Biochemist: The target is a eumetazoan peptide-methionine (R)-S-oxide reductase, with this sequence: MSSQQSDPGVVDKSQLEEAKKKLTPEQYHVTQEKGTERPFSGVYNKHSEPGTYRCVVCNDLLFESDSKFDSGCGWPAFSDVIDKSKVKLTTDSSHGMIRTEVTCNNCGAHLGHVFDDGPRPTGQRYCINSCSLNFEAKR

The starting binder is an antibody Fv, numbered sequentially along each chain: VH: QVQLVQSGAEVKKPGASVKVSCKAFGYTLTDNNMHWVRQAPGQGLEWVGWIDPDKGLTKYAQKFQGRVTMTRDTSISTAYMELSRLRSDDTAVYYCARGGYDDDDEIEGVWGQGTMVTVSS VL: DIQMTQSPSSVSASVGDRVTIACRASQDVDLALNWYQQRPGKAPQLLIYAADSLASGVPSRFSGSGSGTDFTLTINSLQPEDFATYYCQQTLTLPFTFGGGTKLEIK

In silico complex, binder last:
């Protein structure tokens, strides 16, 4: 098998703790401390190759390239998640306003935010930090 | 050299439509989104909308929703903005602008020269 | 919509002066803030993106600072070509609204 298979089962706690230790300072700041990478700095901001995007912490499948679009905001944007059960949406008031936070449902890593200003048919824009994702090319 | 070249000035009557073209040189049109911005005489800048020319996806500012259509023809590297049911307060210079980065990790803003659209009875 | 407020609306200055221009967002826009220069009769040009990063080819006398709701454009040692109108723009959420502009005039 040329690509990793995502298992939706129980997250192994010890493997998660080892994965967190391997994160770069920026990856840790974003995924564990709800940070935001600088606009236009992320490796996936203008990335357009066919494939899938997985959580950098737990490797669970989150987005696919077919839903990726150029929003002009300086962060990777997706019109939809691959499956609604893969993310958890939570009210975020930490910036002096209310936003909808997007976290990985499997491991709780912070990914970014979702906005209602996206293109049809979903109307959604998942504004996701590049450093919260690993890309896997389609074969 | 990256460049955006727009179609020439237009004079229209109220109720008409106008279609402005924006031809891209020096890069692949589908690599970046394209914004449209307008400026009424003596006034500031107003965002009209954008198109993702790769996917054909569009989004417009609410005040233009239902009157503006953004399209592209990738075979001739050209983006278009069409504004219908023109009113006198649509008189403005209309700009196309490429979203803000190039292939080499450098950010370069590129704007067309502008297209004056005058709406008068 | 996120309202962008610039101050001052105009400023007079001499070649060689240091000038600061303020931009305030009605909501937190993180670092999603651009600055543009528009010379008379010309299209706008990008100066600053991501609040403080210089666009390609922009002289180092331009600098940006701020995050969240309060942003500043600074021009050190003004040159004759810097007399123009300056706009901020937020790019976090649609519509990508601009500030009202600051006209920089020669004293």
């Amino acid at each position: 098998m040329s690509s990793q298979q995502s298992d939706p089962g129980v997250v192994d706690k010890s493997q998660l703790e080892e994965a967190k230790k391997k994160l770069t300072p920026e990856q840790y700041h974003v995924t564990q401390e709800k940070g935001t990478e600088r606009p236009f700095s992320g490796v996936y901001n203008k990335h357009s190759e066919p494939g899938t995007y997985r959580c950098v912490v737990c490797n669970d499948l989150l987005f696919e390239s077919d839903s990726k679009f150029d929003s002009g905001c300086g962060w990777p944007a997706f019109s939809d998640v691959i499956d609604k059960s893969k993310v958890k949406l939570t009210t975020d008031s930490s910036h002096g306003m209310i936003r909808t936070e997007v976290t990985c449902n499997n491991c709780g890593a912070h990914l970014g935010h979702v906005f209602d200003d996206g293109p049809r048919p979903t109307g959604q824009r998942y504004c996701i930090n590049s450093c919260s994702l690993n890309f896997e090319a389609k074969r | 050299q990256v460049q955006l070249v727009q179609s020439g000035a237009e004079v229209k009557k109220p109720g008409a439509s106008v279609k402005v073209s924006c031809k891209a040189f020096g890069y692949t049109l589908t690599d970046n989104n394209m914004h449209w911005v307008r400026q009424a005489p003596g006034q500031g800048l107003e965002w009209v909308g954008w198109i993702d020319p790769d996917k054909g996806l569009t989004k417009y500012a609410q005040k233009f929703q239902g009157r503006v259509t953004m399209t592209r023809d990738t075979s001739i590297s050209t983006a278009y903005m069409e504004l219908s049911r023109l009113r006198s307060d649509d008189t403005a210079v209309y700009y196309c602008a490429r979203g803000g980065y190039d292939d080499d990790d450098e950010i370069e803003g590129v704007w067309g020269q502008g297209t004056m659209v005058t709406v008068s009875s | 919509d996120i309202q962008m407020t610039q101050s001052p609306s105009s400023v007079s200055a001499s070649v060689g002066d240091r000038v600061t221009i303020a931009c305030r967002a009605s909501q937190d826009v993180d670092l999603a803030l651009n600055w543009y220069q528009q010379r008379p009769g010309k299209a706008p040009q990008l100066l600053i993106y991501a609040a403080d990063s210089l666009a390609s080819g922009v002289p180092s006398r331009f600098s940006g600072s701020g995050s969240g709701t309060d942003f500043t454009l600074t021009i050190n040692s003004l040159q004759p070509e810097d007399f123009a109108t300056y706009y901020c723009q937020q790019t976090l959420t649609l519509p990508f609204t601009f500030g009202g502009g600051t006209k920089l005039e020669i004293k």

Where does it sit on the target?

Structural biologist: Mostly on loops. VH covers the target's S65 to D70 stretch and reaches K46, while VL meets the target's R38, P39, W75, R99 and F115. Both chains touch target F40 and D117. Every structure and change in binding here is computed, not measured.

Biochemist: Each candidate is compared with the template, the best design so far. What happens with VL L31Y/T93V?

Structural biologist: VL L31 rests against target R38 and P39, and VL T93 against target F115. Predicted affinity is essentially unchanged, so the template stays. The tyrosine keeps only P39, the valine still meets F115, and VH Y101 loses target F40. The threonine hydroxyl seems dispensable, although the two mutations could offset each other.

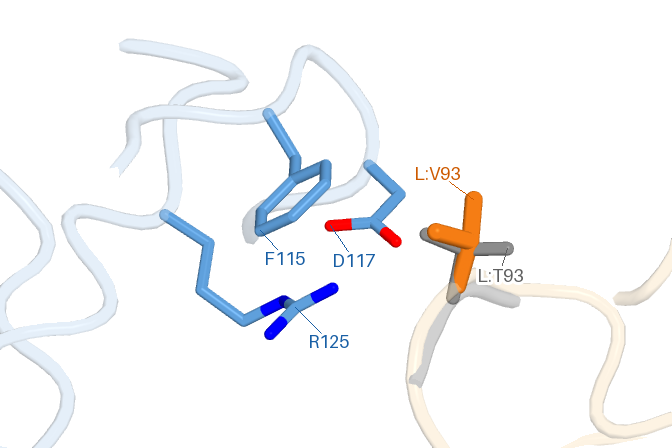
VL T93V beside target F115, D117 and R125, with the old side chain gray, the new one orange and target residues blue. Dashes in these pictures mark polar contacts in a single prediction; the text counts only contacts that most of the models share.

Biochemist: What about VL Y49E?

Structural biologist: This framework tyrosine lies against target F40. Predicted affinity falls sharply, and the mutation is dropped. The complex cannot be modelled reliably, so there are no new contacts to read, but a charged carboxylate is probably a poor partner for a phenyl ring.

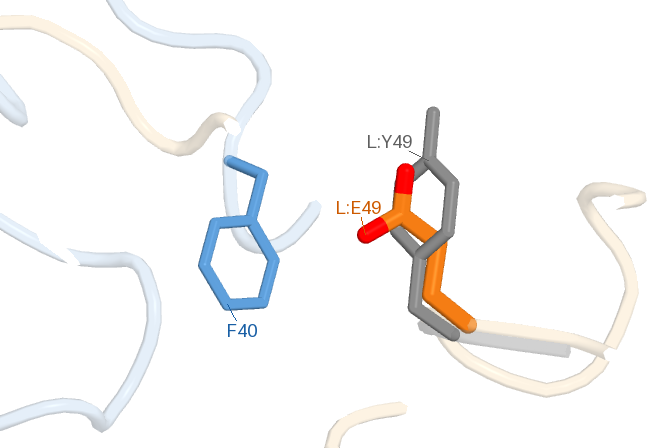
VL Y49E, superimposed on the template's pose, with target F40.

Biochemist: And VH D52V?

Structural biologist: The aspartate, in CDR-H2, hydrogen bonds to the backbone of target D70. The candidate scores below the template and is set aside. Valine only grazes target F69 and D70, VH K55 loses its bond to target S65, and VL D28 loses contact with target H95. Valine's side chain cannot hydrogen bond, which may unsettle the neighboring loop residues too.

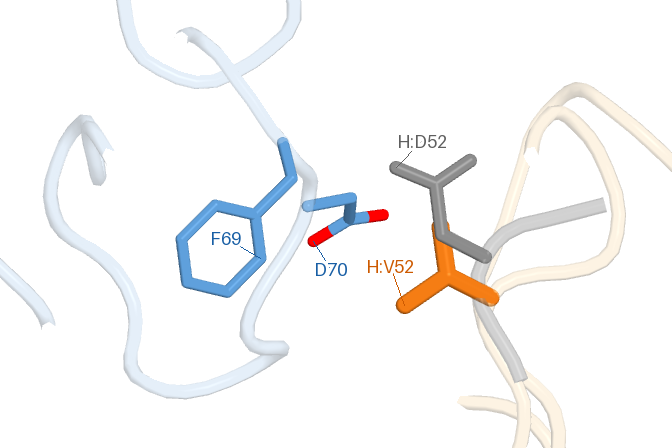
VH D52V with target F69 and D70.

Biochemist: How does VH K55N fare, in the same loop?

Structural biologist: The lysine donates hydrogen bonds to the backbone of target S65 and D66, in a helical segment. Asparagine is strongly disfavored by the calculation, so lysine stays. No trustworthy pose emerges, though asparagine is plausibly too short to reach those carbonyls, and it lacks the charge that attracts them.

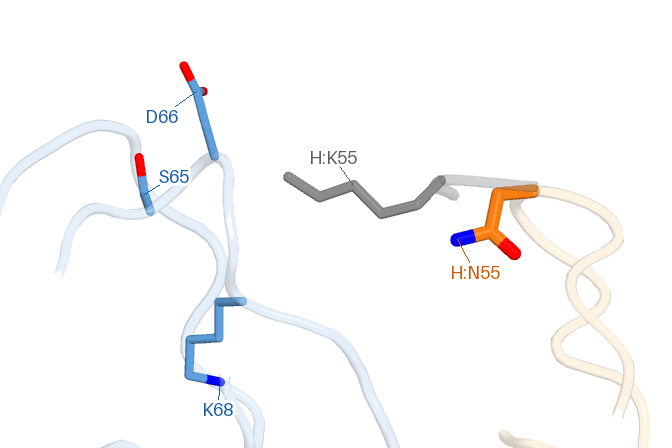
VH K55N with target S65, D66 and K68.

Biochemist: What does VH K55H do?

Structural biologist: It replaces the same link to target S65 and D66. Predicted affinity decreases steeply, and the template is retained. Again the placement is too uncertain to interpret. Histidine can donate a hydrogen bond, but it is shorter, stiffer and mostly neutral, so it probably cannot imitate lysine.

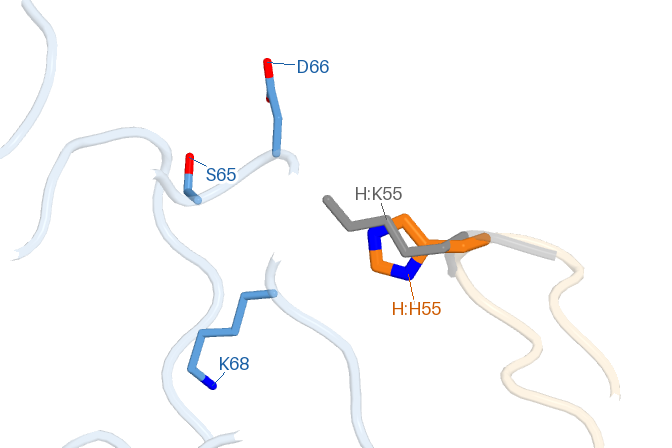
VH K55H with target S65, D66 and K68.

Biochemist: Over on the other chain, what about VL D52G?

Structural biologist: This CDR-L2 aspartate forms a salt bridge with target R38. The candidate scores far below the template and is not kept. It yields no dependable geometry, but glycine removes the arginine's charge partner and may also loosen a loop that holds R38 through VL A50 and S53.

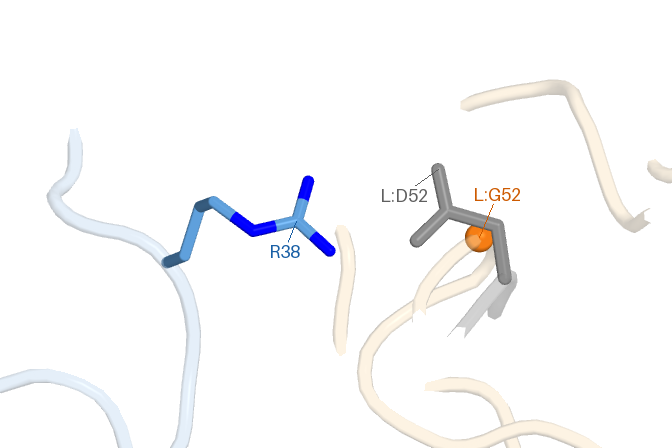
VL D52G with target R38.

Biochemist: And VH G100L?

Structural biologist: The glycine, in CDR-H3, has no consistent contact with the target. Predicted affinity rises greatly, and this becomes the template. Leucine settles against target F40, while VH Y101 gives up its contact there. The likely gain is better burial of that hydrophobic ring, alongside VH I107 and VL Y49.

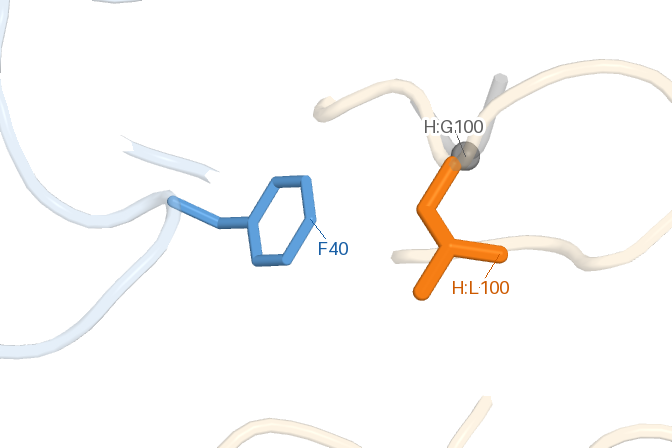
VH G100L with target F40.

Biochemist: With that leucine in place, what comes of VH D54K?

Structural biologist: This CDR-H2 aspartate makes no lasting target contact either. Predicted affinity increases, and the lysine is carried forward. It only brushes target S48, and VL D28 loses a hydrogen bond to target H95, so the contacts do not explain the gain. A longer-range effect of reversing the charge is possible.

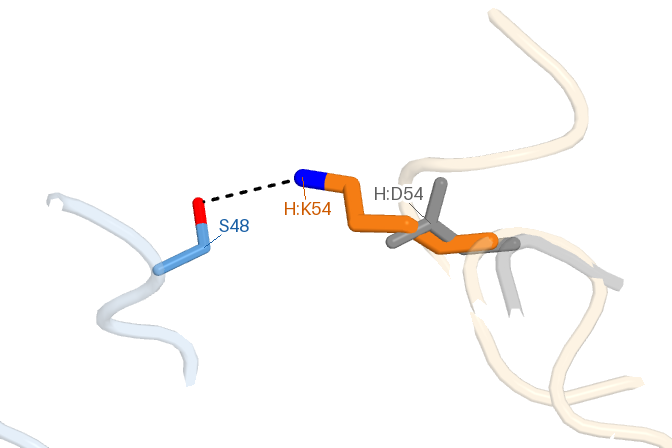
VH D54K with target S48.

Biochemist: Next door, how does VH K55Q compare?

Structural biologist: In this template, the lysine bonds to the backbone of target S65, D66 and K68. Predicted affinity falls, so the mutation is left out. Glutamine holds only K68, and VH K59 loses contact with target G118. A neutral amide seems to do just part of the job of a long, charged side chain.

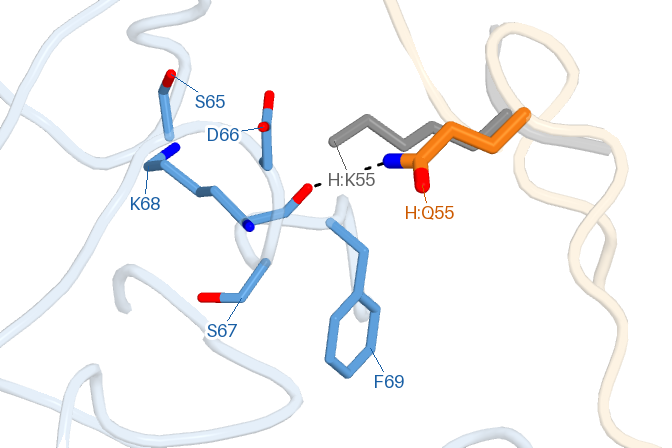
VH K55Q with target S65, D66, S67, K68 and F69.

Biochemist: What about the pair VH D31E/K55Y?

Structural biologist: VH D31, in CDR-H1, lightly touches target D70, and VH K55 has the backbone bonds just described. The calculation heavily disfavors the pair, and neither is kept. Glutamate remains marginal at D70, while tyrosine merely skims target K68. Hydrogen bonds appear from VH N33 to target D70 and from VL D28 to target H95, and VH K59 loses target G118. Losing the lysine is the likelier cause, given its other replacements, but this candidate does not separate the mutations.

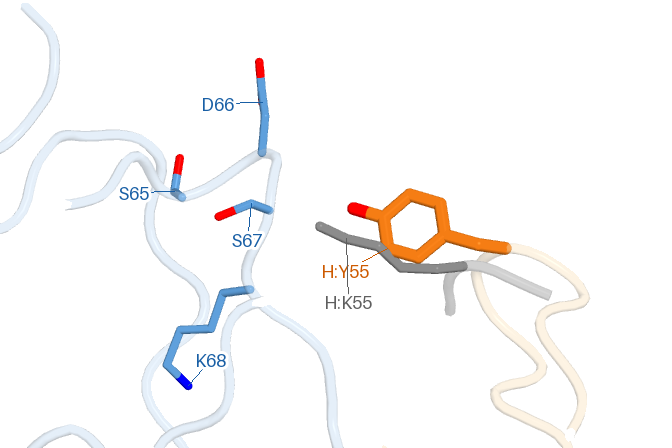
VH K55Y with target S65, D66, S67 and K68.

Biochemist: And VH N33Y?

Structural biologist: This CDR-H1 asparagine nestles against target D70, with hydrogen bonds involving the backbone of each. Predicted affinity decreases markedly, and the template stands. Tyrosine contacts target D70 and G72 and bonds to the G72 backbone, while VH N32 gains a bond to target K46. However, VH D52 loses its bond to the D70 backbone, and VH K59 loses target G118. The bulky ring probably disrupts a close polar fit that its new contacts cannot replace.

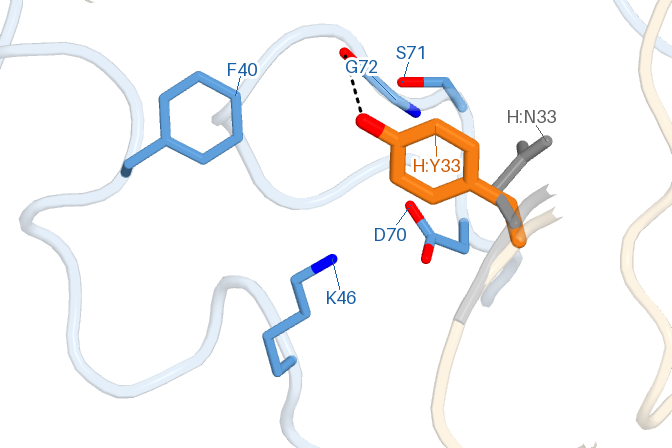
VH N33Y with target F40, K46, D70, S71 and G72.

Biochemist: What happens with VL Y49F?

Structural biologist: The tyrosine still leans on target F40. The candidate scores about level with the template, which keeps its tyrosine. Phenylalanine makes the same contact. Taken with the glutamate result, this suggests that the ring matters and the hydroxyl adds little.

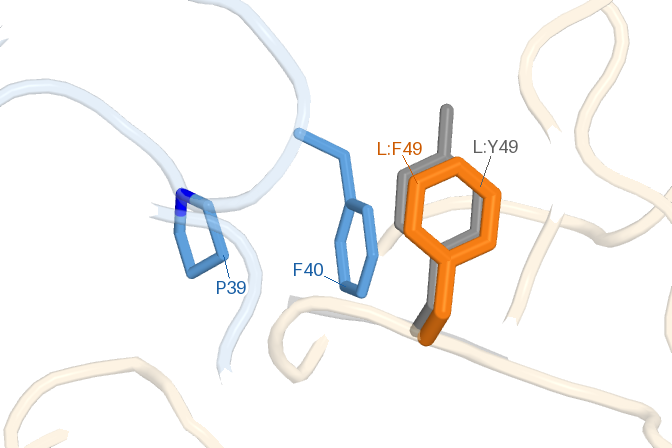
VL Y49F with target P39 and F40.

Biochemist: How about VL D30F/L94F?

Structural biologist: VL D30, in CDR-L1, scarcely reaches target T36 and R99. VL L94, in CDR-L3, lies against target D117 and bonds to it through its own backbone. The pair is favored by the calculation, and both join the template. VL F30 fits against target T36, R99 and H113, while VL F94 keeps the D117 interactions and adds target S71.

Elsewhere, VH N32 gains a bond to target K46, and VH W50 one to the backbone of target D70. VH N33 trades a bond to that backbone for one to the D70 side chain, and VH K59 loses target G118. The rings probably cover more target surface, but neither can be credited alone.

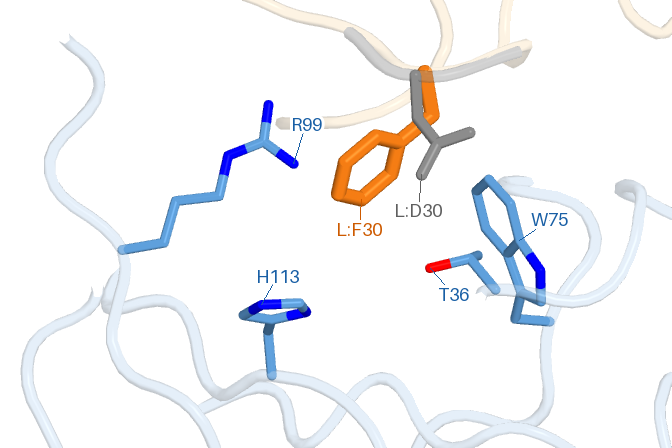
VL D30F with target T36, W75, R99 and H113.

Biochemist: And VL F96H?

Structural biologist: This CDR-L3 phenylalanine sits against target G72 and C73. Predicted affinity holds roughly steady, so the template is unchanged. Histidine keeps C73 but not G72, and VL Q27 loses target M97. The position appears to tolerate a smaller, more polar ring.

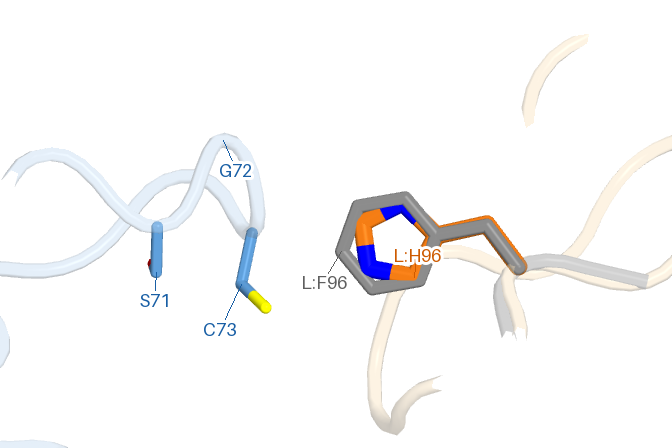
VL F96H with target S71, G72 and C73.

Biochemist: Which design comes out best overall?

Structural biologist: The one carrying VH D54K/G100L and VL D30F/L94F. Its predicted affinity is far above that of the start, and its interface is modelled with confidence, with VH K54 now hydrogen bonding to target S48. Its sequence is: VH: QVQLVQSGAEVKKPGASVKVSCKAFGYTLTDNNMHWVRQAPGQGLEWVGWIDPKKGLTKYAQKFQGRVTMTRDTSISTAYMELSRLRSDDTAVYYCARGLYDDDDEIEGVWGQGTMVTVSS VL: DIQMTQSPSSVSASVGDRVTIACRASQDVFLALNWYQQRPGKAPQLLIYAADSLASGVPSRFSGSGSGTDFTLTINSLQPEDFATYYCQQTLTFPFTFGGGTKLEIK

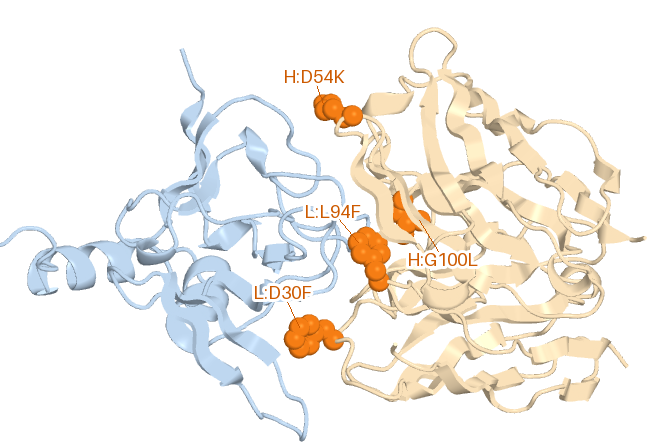
The whole final complex, with the target pale blue, the binder pale orange and side chains that differ from the start as orange spheres.

Biochemist: So what does this target want from a binder?

Structural biologist: The predictions favor hydrophobic cover for target F40, with leucine at VH 100 and an aromatic ring at VL 49. They also favor specific polar partners: lysine at VH 55 for the target backbone at S65, D66 and K68, compact VH N33 and VH D52 around target D70, and aspartate at VL 52 for target R38. Lysine at VH 54 and the paired phenylalanines at VL 30 and 94 add further predicted affinity, while VL 31, 93 and 96 show some tolerance.

They argue against placing an acid at VL 49, putting a bulky ring at VH 33, removing the carboxylate at position 52 of either chain, or giving up the reach and charge of VH K55.